Our target is a bacterial universal stress protein, with this sequence: MGTIVVGVDGSDESVLALRWALEEARIRDHDIDVVSVWRTPVYTGPSFDLNVSDLEAYEKAAARVAEHAIEEARTGGEGQPAMNAVVLHGHPGRCLLDHAEAKDMVVVGSRGLGGFSGLLLGSVSTYLVHHSKCPVVVVRYEEGEGEG

We start from a 70-residue minibinder: MYVLIVFEAEAGEEIVVPYPERPLEVRVRLFDSPAPADPSLARVEVDDDGRVRITARVDARFAAEIRYRD

Modelled complex:
């Protein structure tokens, strides 16, 4: 049994990427780590302080992102892969890369223009495709089609 | 749906994409190159279950672009 790592950020694209990963995980008999990464915001004004309760709020928001993605991606049925919510703090690409070390695959969503040669990679997917030793999967859906 | 899979492989190594739907199109190219898909770099097969199989013919980092229905 192995593990597929899925990065989620609250976008519909990341939920769709998780759905793709669920089908892959079911076939491979893998589980899924649904990873949400949060960063400490940067404050530059002299009247601003960052305290522990602010950081807890960012962490809780990241947790809700992972939980929501799991809820939205879940389908009824037997044999569904286990999905584990994982919250990390730091640079999203590095966090996903480090978490996916010795794992089987990392999956993320993307927004891109049409066509294969026109695919736009975000900063996270760009980082992953250049550094990951395991396969990196980027999933994109075209606009215009309704639900499938 | 478009799926991009980036992976490293040595010549002779096979990668299987077990996603259960038959693809409409599969293109395999070198990840670090704008050049179009080239069969001399990798062999691409789709089996009876619709699974994509890619066998590398060179040591490289590949980009497999797969289009599925909806």
């Amino acid at each position: 049994m192995g593990t597929i790592v899925v990065g989620v950020d609250g976008s519909d694209e990341s939920v769709l990427a998780l759905r793709w990963a669920l089908e892959e995980a079911r076939i491979r008999d893998h589980d899924i780590d649904v990873v949400s990464v949060w960063r400490t915001p940067v404050y530059t004004g002299p009247s601003f302080d960052l305290n522990v309760s602010d950081l807890e709020a960012y962490e809780k928001a990241a947790a809700r992102v992972a939980e929501h993605a799991i809820e939205e991606a879940r389908t009824g049925g037997e044999g569904q892969p286990a999905m584990n919510a994982v919250v990390l703090h730091g640079h999203p690409g590095r966090c996903l890369l480090d978490h996916a070390e010795a794992k089987d695959m990392v999956v993320v969503g993307s927004r891109g223009l049409g066509g294969f040669s026109g695919l736009l990679l975000g900063s996270v997917s760009t980082y992953l495709v250049h550094h990951s030793k395991c396969p990196v999967v980027v999933v994109r859906y075209e606009e215009g089609e309704g639900e499938g | 749906m478009y799926v991009l899979i980036v992976f490293e492989a040595e010549a002779g190594e096979e990668i299987v994409v077990p996603y259960p739907e038959r693809p409409l199109e599969v293109r395999v190219r070198l990840f670090d190159s704008p050049a179009p898909a080239d069969p001399s770099l990798a062999r691409v097969e789709v089996d009876d279950d619709g699974r994509v199989r890619i066998t590398a013919r060179v040591d490289a980092r590949f980009a497999a672009e797969i289009r599925y229905r909806d």

The binder's first strand pairs with the target strand running from Val136 to Arg140. Around it lie a target helix carrying Trp20, Glu24, Ile27 and Arg28, another carrying Val129 and His130, and a loop carrying Phe116. Every structure and binding verdict here comes from computation rather than experiment. Each variant makes substitutions in the binder and is compared with the baseline, the best design so far.

With lysine in place of Val6 and tyrosine in place of Arg67, predicted affinity falls. On the pairing strand, Lys6 hydrogen-bonds to the backbone of the target's Val129 and Ser132, while the binder's Arg61 loses those same bonds, suggesting competition. Tyr67 also gives up arginine's contact with the target's Phe116, so either substitution could be responsible.

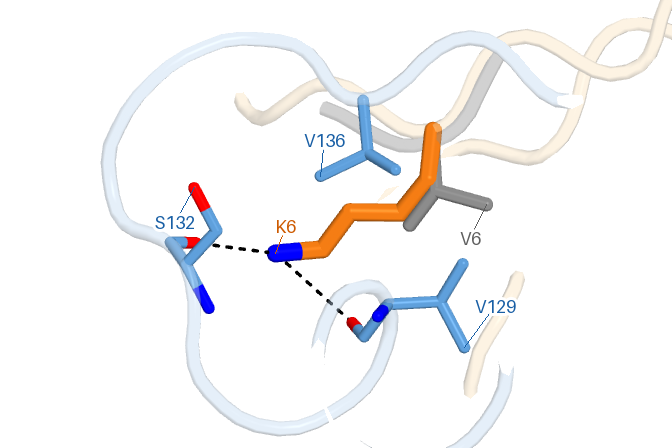
Lysine in place of Val6, with the old side chain gray, the new one orange, and target residues Val129, Ser132 and Val136 blue. The close-ups each come from a single predicted structure, whose polar contacts are dashed; the text follows the consensus of the predictions, so the two can differ.

Glutamine in place of Val3, with tyrosine in place of Phe7, is predicted to leave the binder far less able to bind. These first-strand residues originally rest against the target's Trp20 and Pro135, and the variant has no reliable modelled placement. Adding polar groups at greasy contacts may be costly.

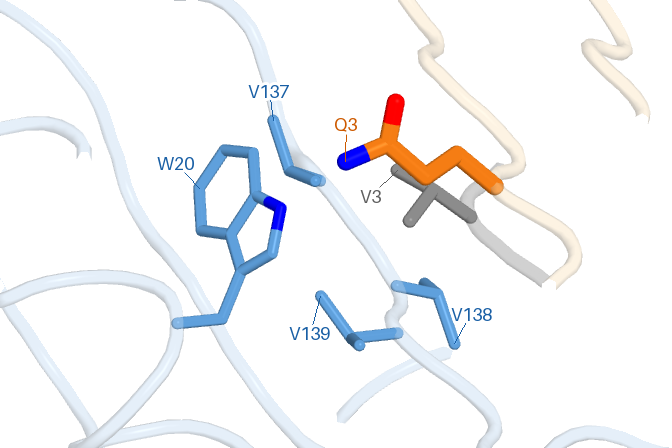
Glutamine in place of Val3, near target Trp20, Val137, Val138 and Val139.

Glutamine in place of Tyr2 roughly ties with the baseline on predicted affinity. It loses the target's Phe116 but keeps the backbone pairing with Arg140 and a hydrogen bond to Glu142, adding another to Arg140. The ring appears dispensable.

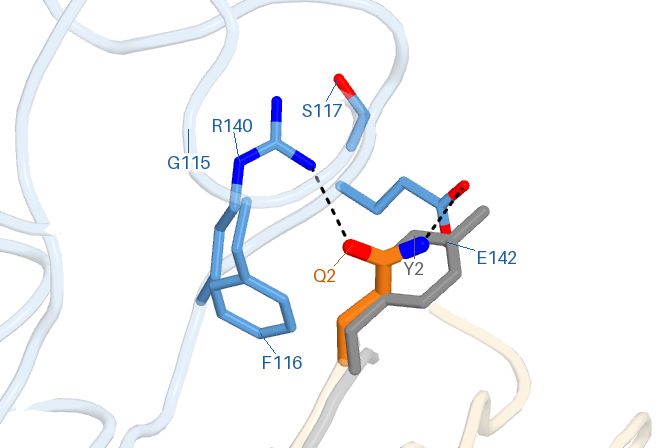
Glutamine in place of Tyr2, near target Phe116, Arg140 and Glu142.

Glutamate in place of Val3, with tyrosine in place of Arg67, seems to hurt predicted binding badly. No dependable pose emerges, so we cannot follow the former contacts with the target's Trp20 and Phe116. The earlier Tyr67 variant suffered less, which casts suspicion on a charge at position 3.

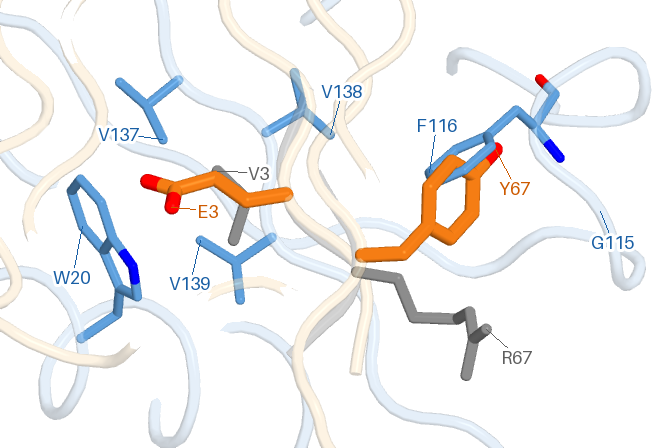
Glutamate in place of Val3 and tyrosine in place of Arg67, laid onto the baseline's pose near target Trp20, Phe116 and Val137.

Leucine in place of Val6, with methionine in place of Glu25, seems to diminish computed affinity. Leu6 adds the target's Ser125 and Val136 to valine's Val129 contact, while position 25, in the third strand, loses its faint touch on Phe116. The binder's Phe31 and Arg61 each lose a contact nearby, so the local gain may disturb the neighbors.

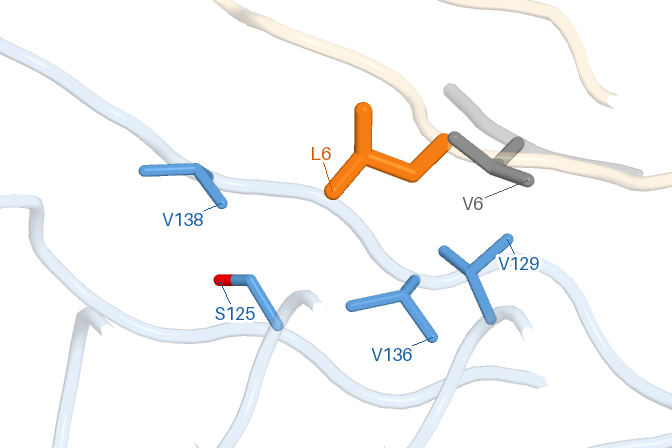
Leucine in place of Val6, near target Ser125, Val129, Val136 and Val138.

With valine in place of Arg27, predicted affinity stays about level. This third-strand position no longer reaches the target's Phe116, a contact that apparently contributes little.

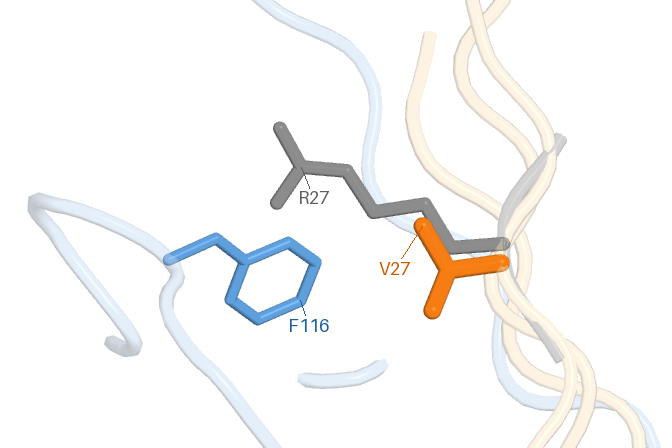
Valine in place of Arg27, near target Phe116.

Leucine in place of Val6, now with asparagine in place of Arg27, is expected to leave the binder less able to bind. Leu6 touches the target's Leu121 and Val129, and Asn27 misses Phe116. The binder's Arg61 trades its bond to the target's Ser132 for one to His130. Since losing Arg27 was tolerated, leucine is the likelier cause.

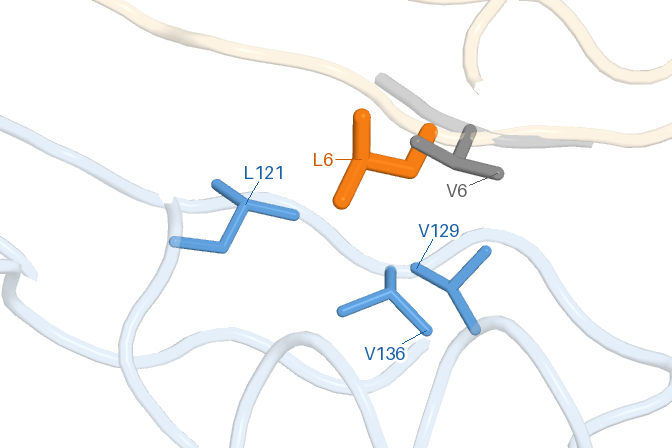
Leucine in place of Val6, near target Leu121, Val129 and Val136.

Tryptophan in place of Tyr2 comes out about even on predicted affinity. It exchanges the target's Phe116 for contact with Arg140, keeping the backbone pairing and a hydrogen bond to Glu142. Quite different side chains seem to fit here.

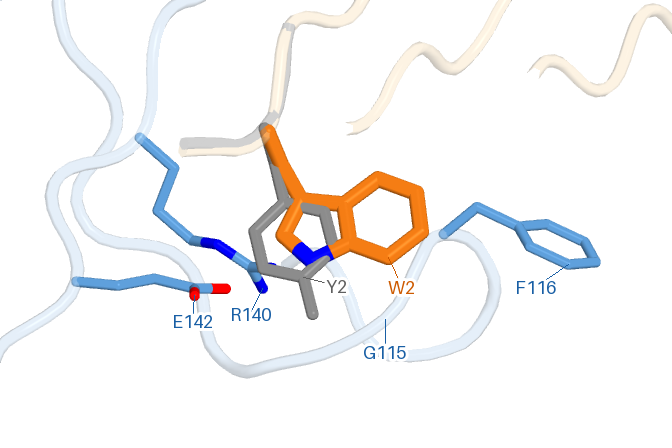
Tryptophan in place of Tyr2, near target Phe116, Arg140 and Glu142.

Methionine in place of Val3 seems to hurt modelled binding. It keeps the target's Trp20 and adds Val137, though the binder's Tyr2 loses Phe116. This substitution stands alone, so being hydrophobic is not enough. Valine's compact, strand-favoring shape probably matters too.

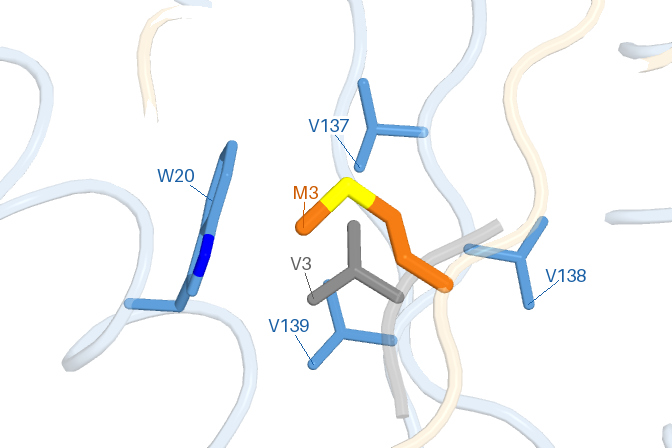
Methionine in place of Val3, near target Trp20, Val137, Val138 and Val139.

Proline in place of Glu65, with glutamine in place of Ile66, seems to diminish predicted affinity sharply. In the baseline, Glu65 lies against the target's Phe116 and Ile66 just grazes it; the variant cannot be placed with confidence. Proline lacks a backbone hydrogen-bond donor and may disrupt this sixth strand, though glutamine could contribute.

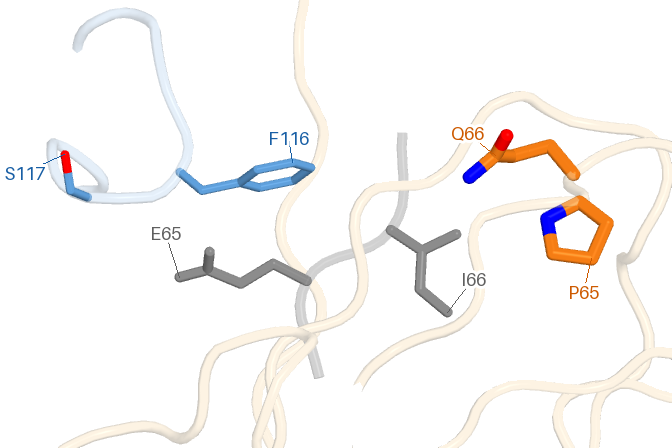
Proline in place of Glu65 and glutamine in place of Ile66, laid onto the baseline's pose near target Phe116 and Ser117.

With tryptophan in place of Val6 and leucine in place of Glu25, predicted affinity holds roughly steady. Trp6 keeps the target's Val129 and adds Val138, while Leu25 makes no lasting contact. The binder's Arg61 again loses its bond to the target's Ser132, so neither that loss nor bulk alone explains the earlier setbacks at position 6.

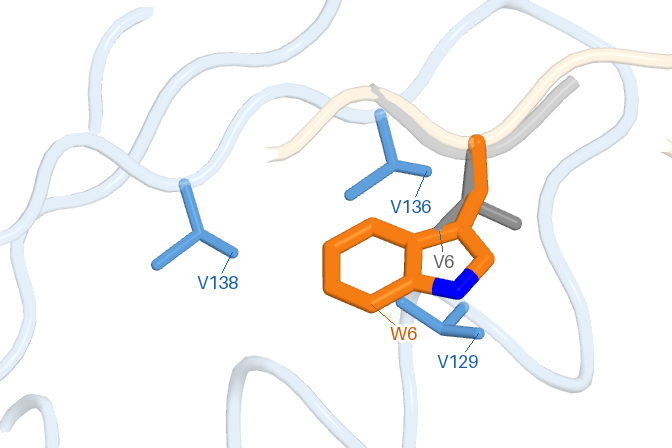
Tryptophan in place of Val6, near target Val129, Val136 and Val138.

Leucine in place of Tyr2, with glutamate in place of Leu41, is predicted to leave the binder better able to bind. Leu2 touches the target's Phe116, Arg140 and Glu142, giving up tyrosine's hydrogen bond to Glu142, which now forms a salt bridge with the binder's Arg67. Leucine may make room for that pairing. Loop position 41 has no steady target contact either way, but we cannot divide the credit. Both substitutions enter the baseline.

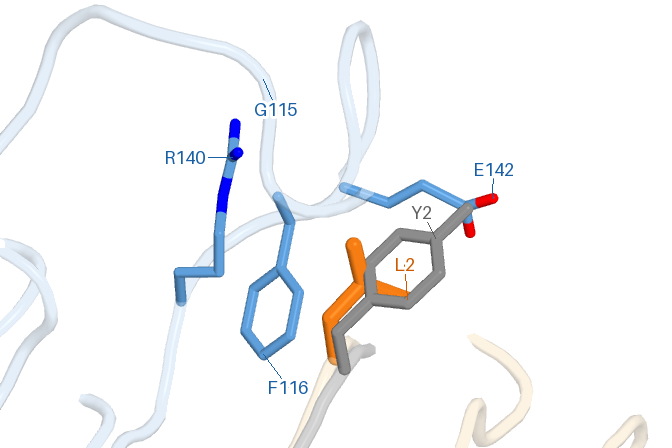
Leucine in place of Tyr2, near target Phe116, Arg140 and Glu142.

Alanine in place of Pro18 wins on predicted affinity. In this loop, proline leans on the target's Glu24, Ile27 and Arg28. Alanine keeps Ile27 and forms a backbone hydrogen bond to Glu24, plausibly through the amide hydrogen that proline lacks. We carry it forward.

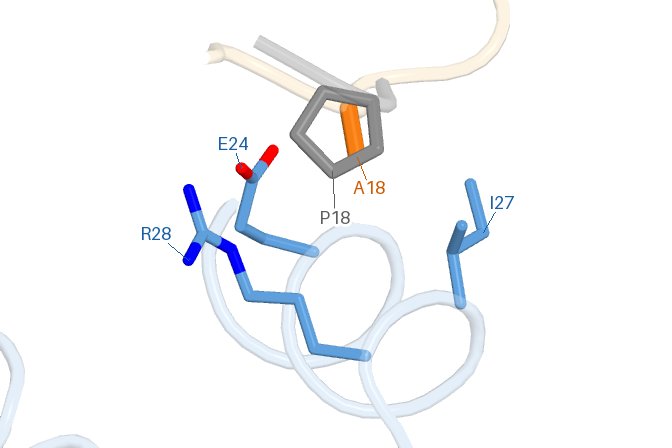
Alanine in place of Pro18, near target Glu24, Ile27 and Arg28.

Glutamate in place of Tyr19, with aspartate in place of Glu65, seems to hurt predicted binding. Tyrosine's loop contacts with the target's Trp20 and Glu23 give way to a hydrogen bond to Trp20, and the new negative charge sits close to Glu24. Asp65 hydrogen-bonds to the target's Ser117, which glutamate only touched. Repulsion and lost ring contact are plausible causes.

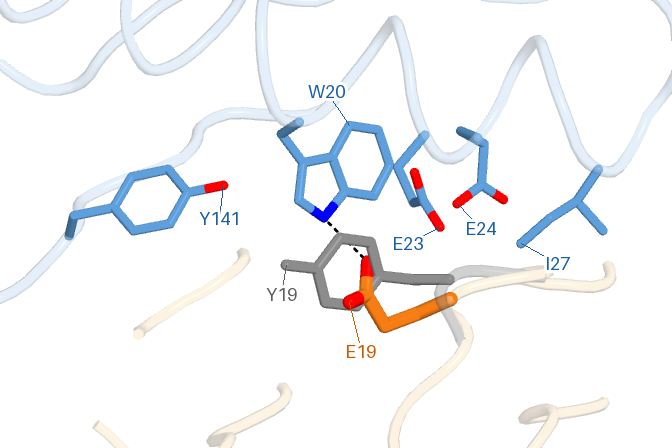
Glutamate in place of Tyr19, near target Trp20, Glu23 and Glu24.

Methionine in place of Ile15, with tryptophan in place of Pro20, seems to leave computed affinity intact. In the second strand, Met15 keeps the target's Pro135. The new loop tryptophan keeps the target's Glu23 but loses Ile27, and the binder's Tyr19 loses its backbone bond to Glu24. Small gains elsewhere may compensate.

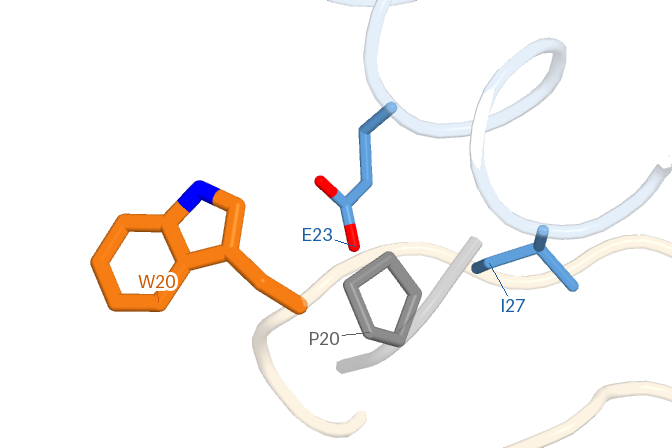
Tryptophan in place of Pro20, near target Glu23 and Ile27.

With methionine in place of Val6 and threonine in place of Val17, predicted affinity drops. Met6 adds the target's Val136 alongside Val129. Thr17, in the second strand, loses valine's contact with the target's Trp20 and only brushes Glu24 and Arg28. Either the lost hydrophobic contact or an altered fit at position 6 could be responsible.

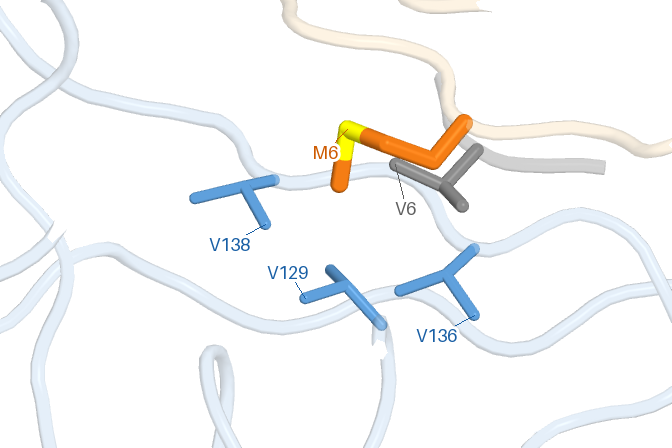
Methionine in place of Val6, near target Val129, Val136 and Val138.

Phenylalanine in place of Ile15, with asparagine in place of Asp70, is expected to leave the binder better able to bind. Phe15 still meets the target's Pro135, while the terminal residue largely withdraws from Glu145 and Gly146. An aromatic face suits proline, and removing a negative charge near glutamate may help, but the contacts do not settle which matters. Both substitutions join the baseline.

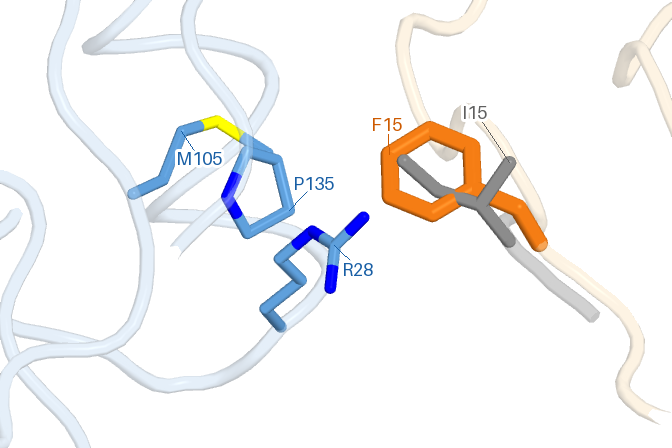
Phenylalanine in place of Ile15, near target Arg28, Met105 and Pro135.

Tyrosine in place of Met1, with phenylalanine in place of Ala18, roughly ties on predicted affinity. Tyr1 keeps the target's Leu16, Trp20 and Val139 but loses a backbone bond to Glu145. Phe18 adds contact with the target's Glu24 and Arg28 and retains the backbone bond to Glu24, consistent with that bond mattering more than side-chain size. The baseline stands.

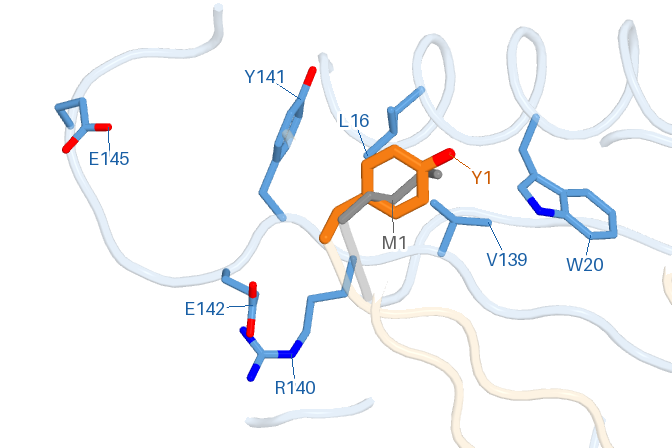
Tyrosine in place of Met1, near target Leu16, Trp20, Val139 and Glu145.

The best design overall therefore carries Leu2, Phe15, Ala18, Glu41 and Asn70. It has a confidently modelled interface and is predicted to bind far better than the start: MLVLIVFEAEAGEEFVVAYPERPLEVRVRLFDSPAPADPSEARVEVDDDGRVRITARVDARFAAEIRYRN

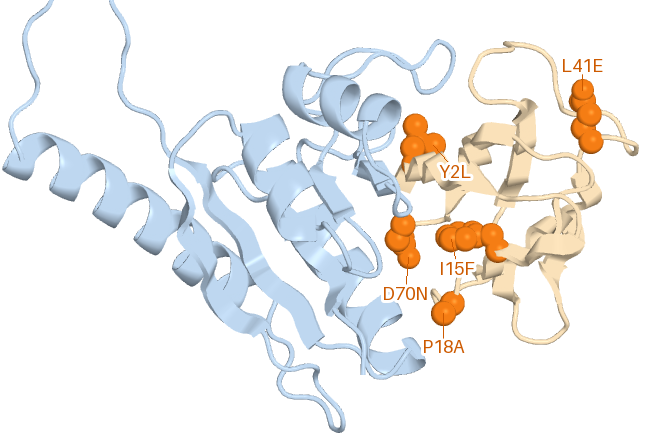
The final complex, with the target pale blue, the binder pale orange, and side chains that differ from the start as orange spheres.

So what does this target want? The predictions favor a mostly hydrophobic first strand, with binder positions 2, 4 and 6 pairing with the target's Arg140, Val138 and Val136. They favor compact valine at position 3, against the target's Trp20. At position 6, nothing tried improves on valine, although the tryptophan variant matches it. Position 2 is tolerant, with leucine accompanying a salt bridge from the binder's Arg67 to the target's Glu142.

Beside that strand, they favor a free backbone amide at position 18 for the target's Glu24, tyrosine at 19 against its Trp20, and, tentatively, phenylalanine at 15 against its Pro135. They argue against longer or polar side chains at position 3 and, on evidence from paired substitutions, against leucine, methionine or lysine at 6, a negative charge at 19, and proline at 65.